Antibody variants against a bacterial DUF3788 domain-containing protein

The target is a bacterial DUF3788 domain-containing protein: MDWNTLYSKEKSPSMEQVTEYINNSLWTDFNNRIQSTYRTRPWMEYSRCSMQSGWNIKYKKGGKSLCTLYPMQGYFIALVVVGSRELTEAEFLMPQCSDYVQTVFKNTKTGNGQKWLMLDVRDREIMDDVFRLINLRKRIPS

The starting antibody Fv, with heavy (HC) and light (LC) chains each numbered sequentially: VH: QITLKESGPTLVKPTQTLTLTCTFSGFSLSTEVVIDSWIRQPPGKALEWLASILFVYDKSYNPSLKSRLTVTKDTSKNQVVLTMTNMDPVDTATYYCARLIVTMKEYWGQGTLVTVSS VL: DIQMTQSPSSLSTSVGDRVTITCRASQDINNYLAWYQQKPGKAPKLLIYDASKLQSGVASRFSGSGSGTDFTFTISSLQPEDVATYFCQQRGGRPWTFGQGTKLEIK

Co-folded model of the target and the binder:
């Protein structure tokens, strides 16, 4: 059953219900990793955006969006913003990323000096690339 | 003055573990988006990429050698360390460290010849 | 692995001549290709990155072109100090791989 049919605006899912819907250990691993790395929590938000409507999971730290996550059956979509200050660094990092992420980066148009990357997180290699991009936005202390 | 210097043994016996250290000088602490790499060149042969490290935690390895390689980075010492287990005479090569910075400038050490011989 | 086929393997030509070296990738690498110069006993020196962008401090007689699978490196007017081995390197897919090199000599 479709995500938006299961969980209307009036029917907010729990994180456990999101995990059941996705049914992929990458989801649990991603959430554990982002929460431990950035000491942050998920926010459930409902969006009417025509690109990806419905309930989503947002992560923030220090006034910056880290990512927005959209539940799918068997995987999830990560929205990561590459801001104008990070564009040169993101281009620099592309050789370290998978062919999939390189292709999405190349094909995503720059709007208002930013790229809004919609990445299908289907395997661990793509998940690692998402964290590379998040780290440009908010650095992990070394 | 920006420099990279490889240090470690120049002669290693078969089956031993090689540890090489790359020491960086002249880079500022604000130069944090860098790719540090280890590359080797057997005598008279093509260069071979071994490993890279981006940030402190983001490591990549040549798949054909991955089980034998470990790369680590210590920012407080300005060092990147390569460990390669179970050395064999075919691993005789000049080993280089290199740093690529976001402006696309690339800095190489002078290289160190490691001979693996019984 | 992405294989890089470099041609020719060696080249002997005269000062002032135009030199052309090619690399072919076994699969599409977009523009993630670098060209290096290496003199005996020295580390490689990056000349060109992203297929066509000249590294700072590198002479303008060096140039690169191409995208996808076919790439060309050119020295517009060969100088005596350009005697070296030249390599391409791809960074479009891991492991990052190098061409076997072109040994350039002056007649």
């Amino acid at each position: 059953m479709d995500w938006n049919t299961l969980y209307s605006k009036e029917k907010s899912p729990s994180m456990e219900q999101v995990t059941e819907y996705i049914n992929n250990s990458l989801w649990t691993d991603f959430n554990n990793r982002i929460q431990s790395t950035y000491r942050t929590r998920p926010w459930m938000e409902y969006s009417r955006c025509s690109m990806q409507s419905g309930w989503n999971i947002k992560y923030k730290k220090g006034g910056k969006s880290l990512c927005t996550l959209y539940p799918m059956q068997g995987y999830f979509i990560a929205l990561v913003v590459v801001g104008s200050r990070e564009l040169t660094e993101a281009e620099f990092l592309m050789p370290q990323c998978s062919d999939y992420v390189q292709t999405v980066f190349k094909n995503t148009k720059t709007g208002n000096g930013q790229k809004w990357l919609m990445l299908d997180v289907r395997d661990r290699e793509i998940m690692d690339d998402v964290f590379r991009l998040i780290n440009l936005r908010k650095r992990i202390p070394s | 003055q920006i420099t990279l210097k490889e240090s470690g043994p120049t002669l290693v016996k078969p089956t031993q573990t090689l540890t090489l250290t790359c020491t960086f000088s002249g880079f500022s602490l604000s130069t944090e988006v860098v790719i540090d790499s280890w590359i080797r060149q057997p005598p008279g042969k093509a260069l071979e990429w071994l490993a890279s490290i981006l940030f402190v935690y983001d490591k990549s390895y040549n798949p054909s050698l991955k089980s034998r390689l470990t790369v680590t980075k210590d920012t407080s010492k300005n060092q990147v360390v390569l460990t390669m287990t179970n050395m064999d005479p075919v691993d005789t090569a000049t080993y280089y460290c290199a740093r690529l910075i976001v402006t696309m400038k690339e800095y190489w050490g002078q290289g160190t010849l490691v001979t693996v011989s019984s | 692995d992405i294989q890089m086929t470099q041609s020719p393997s060696s080249l002997s030509t005269s000062v002032g001549d135009r030199v052309t070296i090619t690399c072919r990738a076994s699969q599409d690498i977009n523009n993630y290709l670098a060209w290096y110069q290496q003199k005996p006993g020295k580390a490689p020196k990056l000349l060109i990155y992203d297929a066509s962008k000249l590294q700072s401090g590198v002479a303008s007689r060096f140039s690169g072109s191409g995208s996808g699978t076919d790439f060309t490196f050119t020295i517009s007017s060969l100088q005596p100090e350009d005697v070296a081995t030249y390599f391409c390197q791809q960074r479009g897919g891991r492991p990052w791989t190098f061409g076997q090199g072109t040994k350039l000599e002056i007649k």

All structures and outcomes here are computed predictions, not laboratory measurements.

1. Q: LC G92 only grazes target Q102. What does LC G92→N do? A: The variant is superior by the score and becomes the reference. The asparagine hydrogen-bonds to target Q102, which glycine has no side chain to do. That bond probably outweighs the packing lost elsewhere, against target T88, M94 and P95.

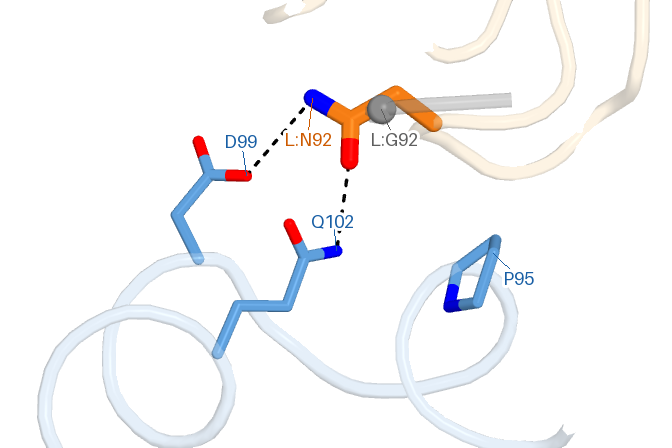
LC G92→N, with the old residue in gray, the new one in orange and target P95, D99 and Q102 in blue. Only one of the repeated predictions is pictured each time, with dashes for its possible hydrogen bonds; a bond that most other predictions lack is treated as absent in the text.

2. Q: HC L54 rests against target L93 and R132. How does HC L54→I compare? A: By the score it is superior, so it is the new reference. Isoleucine keeps target L93 and trades R132 for Q96, while HC I35 also reaches L93. Branching closer to the backbone may fit better among these particular neighbors.

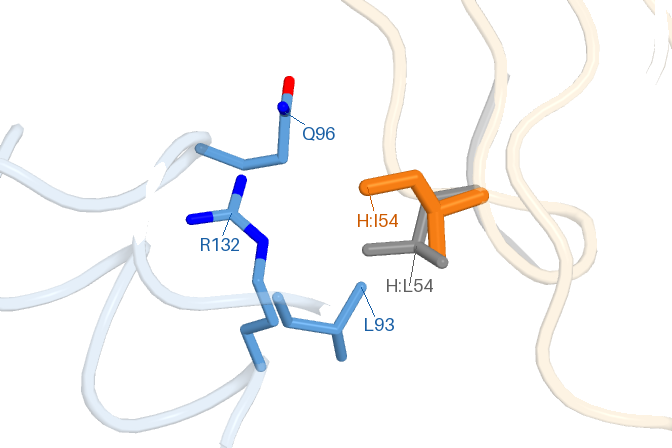
HC L54→I beside target L93, Q96 and R132.

3. Q: HC V56 has no consistent contact with the target. What comes of HC V56→N? A: It is far inferior by the score, and the reference stands. The asparagine lies against target N135 without a hydrogen bond, while HC F55 loses N135 and HC Y57 loses target I140. Disturbing this loop, CDR-H2, may cost more than is gained elsewhere, such as a hydrogen bond from HC S60 to target Q96.

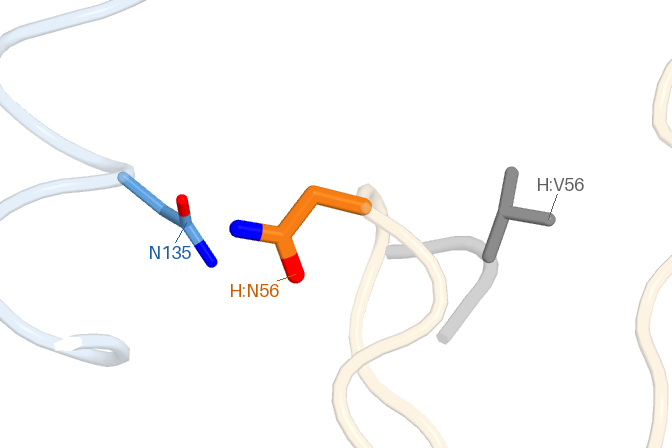
HC V56→N with target N135.

4. Q: LC N31 makes no lasting target contact. Does LC N31→K matter? A: The score is about level, and the replacement is not kept. Lysine finds no steady partner either, so its positive charge presumably has little to act on.

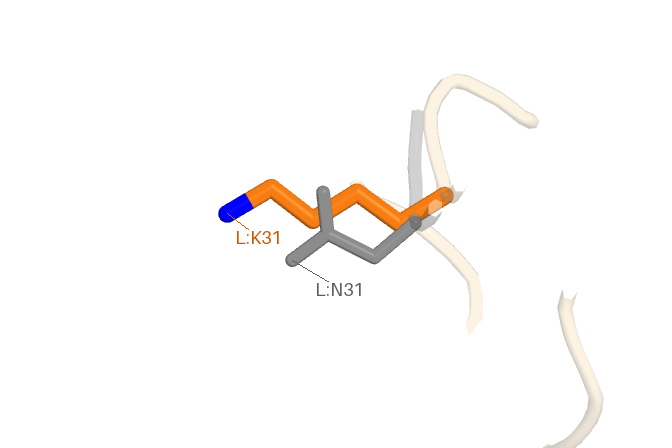
LC N31→K, with no target residue near enough to draw.

5. Q: HC L100 touches target F92, LC N92 hydrogen-bonds to target Q102, and LC W96 leans on target Q96. What happens with HC L100→F, LC N92→E and LC W96→D together? A: The combination is far inferior by the score and is dropped. The prediction cannot place this antibody reliably, so there are no contacts to explain the result. Two new negative charges and the loss of a large aromatic surface are plausible costs, but no single replacement can be blamed.

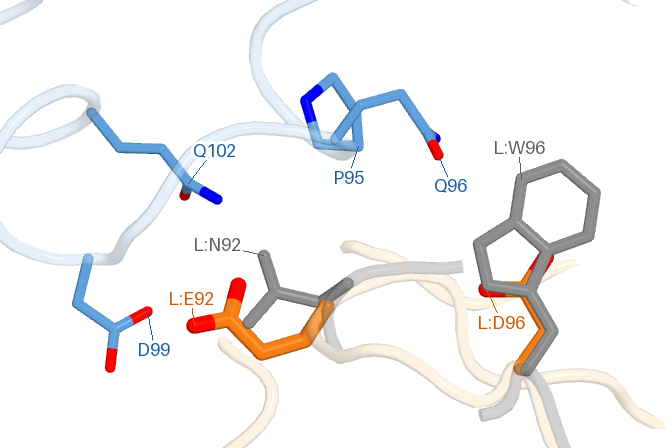
LC N92→E and LC W96→D, laid onto the reference's pose, with target P95, Q96, D99 and Q102.

6. Q: LC N92 hydrogen-bonds to target Q102. How does LC N92→Y fare? A: It proves far inferior by the score, so asparagine stays. Tyrosine sits against target D99, and the bond to Q102 is gone. Its hydroxyl probably lies too far out to stand in for the short amide.

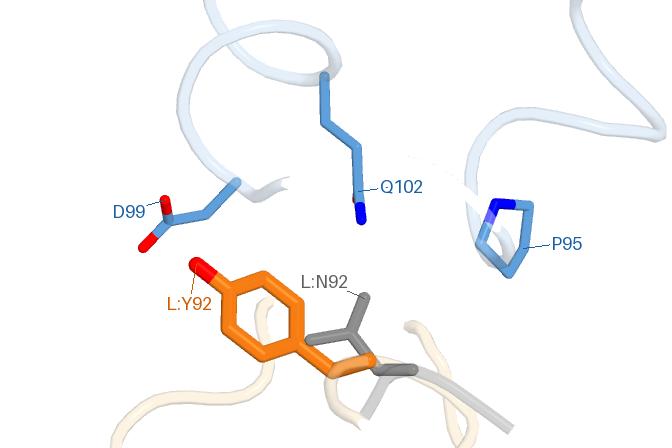
LC N92→Y near target P95, D99 and Q102.

7. Q: HC I54 contacts target L93 and Q96, while HC V56 and LC P95 have no steady target partners. What follows from HC I54→L, HC V56→N and LC P95→H? A: Superior by the score, this variant becomes the reference with all three replacements. The restored HC L54 meets target Q96 and R132, and HC N56 now hydrogen-bonds to target N135. LC H95 makes no steady contact, but nearby LC G93 gains a backbone-to-backbone hydrogen bond with target P95. HC D58 adds a salt bridge to target R33, and HC F55 reaches target L136. Since HC V56→N alone does so poorly, its effect seems to depend on one or both companions, perhaps through how the loops settle.

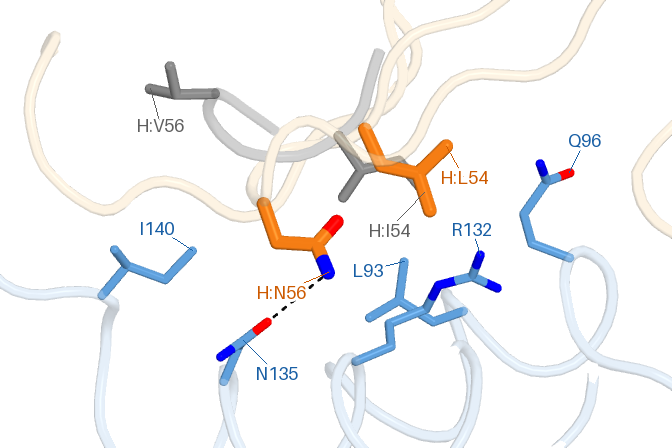
HC I54→L and HC V56→N with target L93, Q96, R132, N135 and I140.

8. Q: HC T31 hydrogen-bonds to target R139 through its backbone. What is the effect of HC T31→F? A: The score hardly moves, and the reference is retained. Phenylalanine only brushes target R139, without the bond, while HC I35 picks up target L93. Either the bond is worth little or the added packing offsets it.

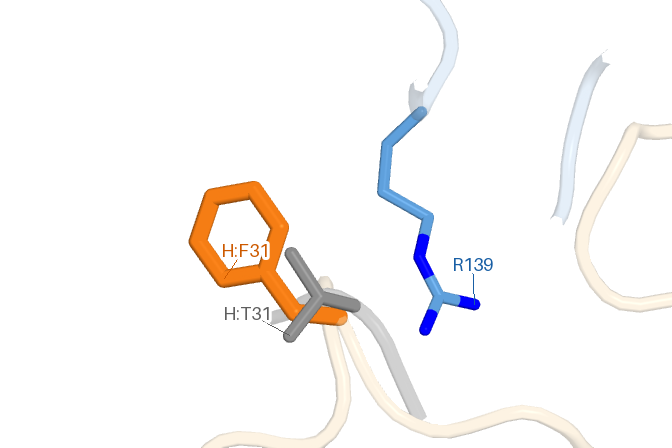
HC T31→F next to target R139.

9. Q: HC L100 lies against target F92. Where does HC L100→S leave the design? A: About even by the score, so leucine stays. Serine still touches target F92, HC I35 gains target L93, and HC V102 gains target E89. A large hydrophobic side chain seems optional here, perhaps because several others surround the same ring.

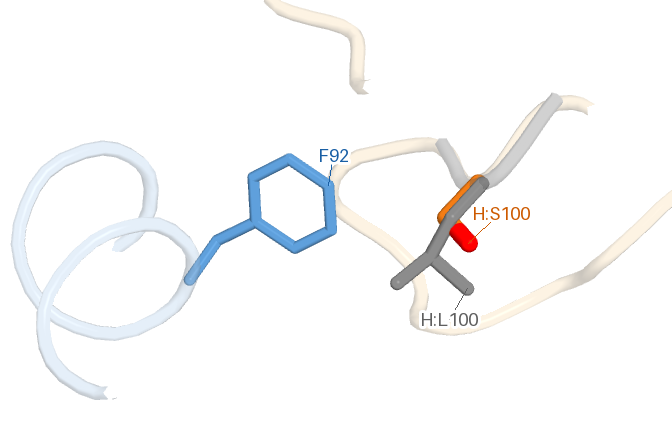
HC L100→S beside target F92.

10. Q: LC Y32 rests on target P95. What does LC Y32→I change? A: Very little by the score, and it is not carried forward. Isoleucine covers the same proline, suggesting that this contact needs nonpolar surface but no aromatic ring. A salt bridge from HC E32 to target R139 and a hydrogen bond from LC N30 to target D99 appear without net benefit.

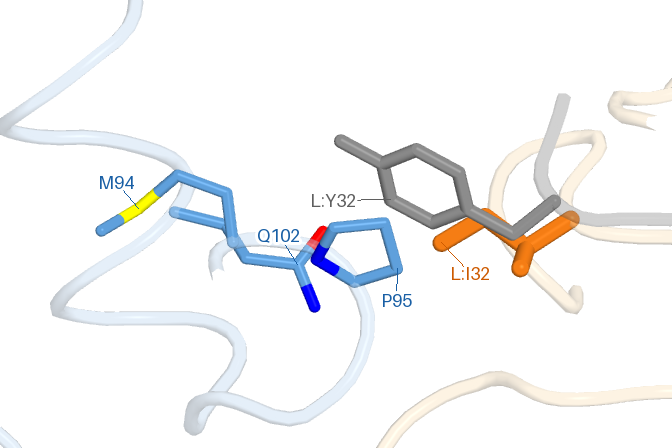
LC Y32→I with target M94, P95 and Q102.

11. Q: HC V33 nestles among target E89, F92, L93 and L136, HC I35 meets target F92 and Q96, and HC L100 also touches F92. How do HC V33→N, HC I35→L and HC L100→A perform together? A: The result is far inferior by the score, and the reference holds. HC N33 hydrogen-bonds to target E89 and R139 but gives up valine's hydrophobic partners. HC L35 scarcely reaches the target, HC A100 keeps target F92, and HC F55 and N56 lose target N135. Polar bonds apparently fail to make up for the lost contacts, though each replacement's share is uncertain.

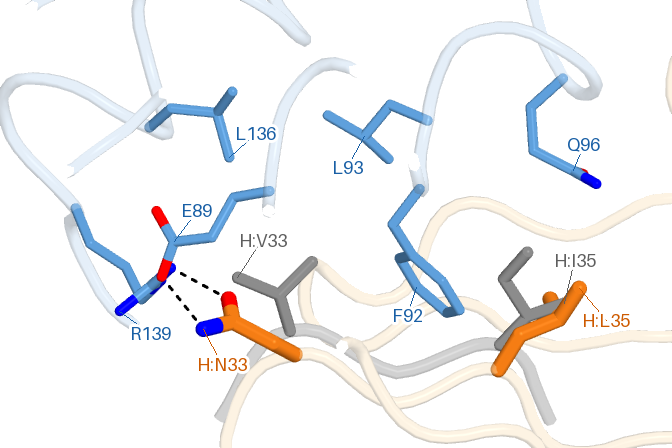
HC V33→N and HC I35→L among target E89, F92, L93, Q96, L136 and R139.

12. Q: HC V102 contacts target F92. What about HC V102→F? A: By the score it roughly ties with the reference, which remains. The ring spreads over target T88, E89 and F92, while LC W96 loses its packing against target Q96. There seems to be room for bulk here, but no net reward.

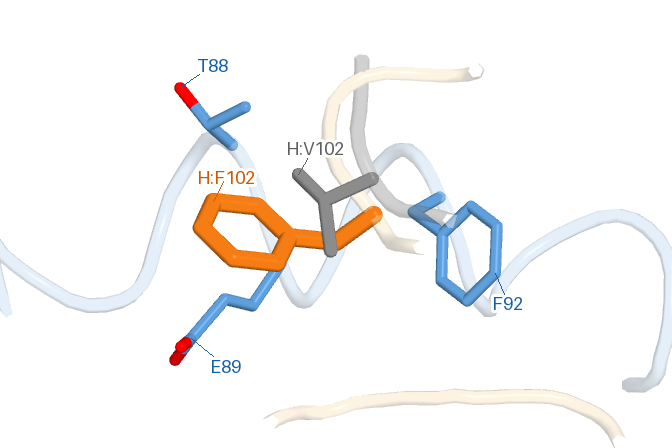
HC V102→F alongside target T88, E89 and F92.

13. Q: HC I35 sits against target F92 and Q96. What does HC I35→L do alone? A: It is inferior by the score and is set aside. Leucine only skims both residues. HC V33 and F55 lose target L93, and LC R94 loses its salt bridge to target D129, although some other contacts form. The two side chains are isomers, so shape is the likely cause. This may explain part of the larger drop in trial 11.

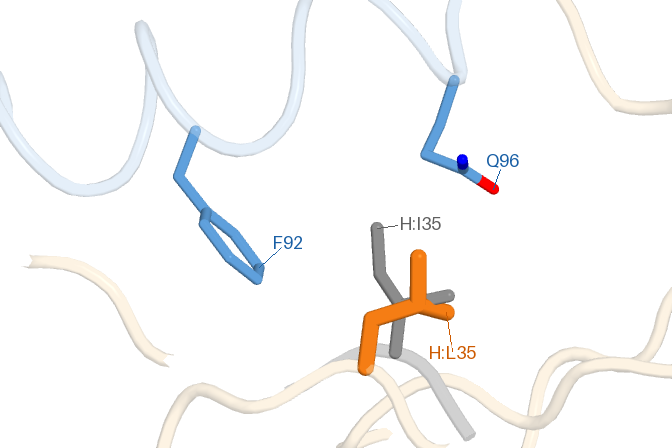
HC I35→L with target F92 and Q96.

14. Q: HC I101 grazes target F92, LC Y32 rests on target P95, and LC G93 bonds to that proline's backbone. What results from HC I101→V, LC Y32→F and LC G93→S? A: The score is essentially unchanged, and none is adopted. Each new residue repeats its predecessor's contact, though LC W96 loses its packing against target Q96. The tolerance makes sense if tyrosine's hydroxyl is dispensable and the backbone bond does not require glycine.

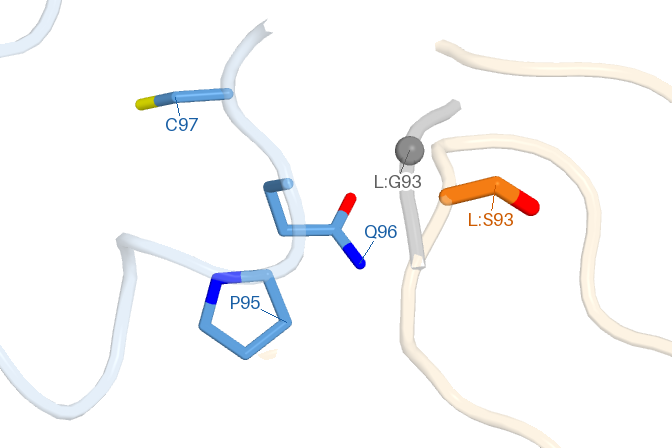
LC G93→S near target P95, Q96 and C97.

15. Q: HC D58 forms salt bridges with target R33 and R132. LC R94 pairs with target D129 but lies near the like-charged R132, and LC W96 both touches and hydrogen-bonds to target Q96. How do HC D58→K, LC R94→Y and LC W96→Y compare? A: Together they are far inferior by the score, leaving the reference in place. HC K58 loses both bridges and, while touching target D128, puts a positive charge near R132. LC Y94 hydrogen-bonds to target D129 and contacts Q96, C97 and E125, and LC Y96 preserves tryptophan's interactions. HC N56 loses its bond to target N135. Charge reversal is the likeliest cost, but it is not tested alone.

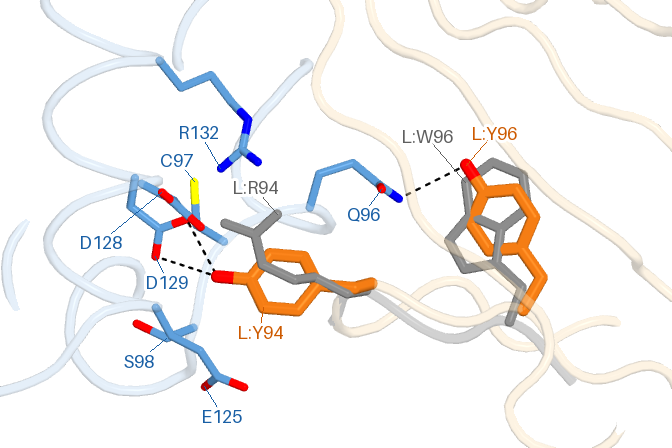
LC R94→Y and LC W96→Y with target residues including Q96, C97, E125, D129 and R132.

The best design is the reference from trial 7. It is far superior to the start by the score, has a confidently predicted interface, and differs by HC V56→N, LC G92→N and LC P95→H.

Its sequence: VH: QITLKESGPTLVKPTQTLTLTCTFSGFSLSTEVVIDSWIRQPPGKALEWLASILFNYDKSYNPSLKSRLTVTKDTSKNQVVLTMTNMDPVDTATYYCARLIVTMKEYWGQGTLVTVSS VL: DIQMTQSPSSLSTSVGDRVTITCRASQDINNYLAWYQQKPGKAPKLLIYDASKLQSGVASRFSGSGSGTDFTFTISSLQPEDVATYFCQQRNGRHWTFGQGTKLEIK

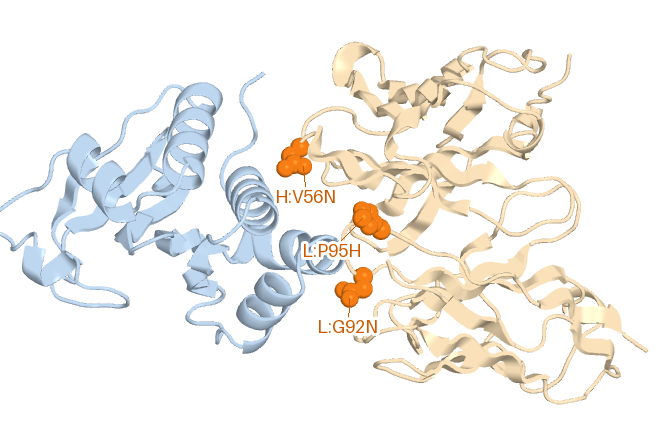
The final complex, with the target in pale blue, the antibody in pale orange and side chains that differ from the start as orange spheres.

What does this target want from a binder? The predictions favor closely fitting nonpolar side chains over its helical patch of F92, L93 and L136, supplied by HC V33, I35 and F55. At HC 35, isoleucine is preferred even to leucine. HC L100, V102 and M104 also surround target F92, with latitude in size at HC 100 and 102. Target P95 accepts either an aromatic or an aliphatic partner at LC 32.

Around that patch, the predictions favor matched polar groups, most clearly a short amide at LC 92 for target Q102. The best model also has acidic HC D58 facing target R33 and R132, LC R94 paired with target D129, and an aromatic hydrogen-bond donor at LC 96 against target Q96. HC N56 bonds to target N135, but is favored only in the company of HC L54 and LC H95.

The predictions argue against tyrosine at LC 92, leucine at HC 35, and HC N56 combined with HC I54 and LC P95. Less certainly, because these appear only in combinations, they disfavor a polar residue at HC 33, a positive charge at HC 58, and acids at LC 92 and 96.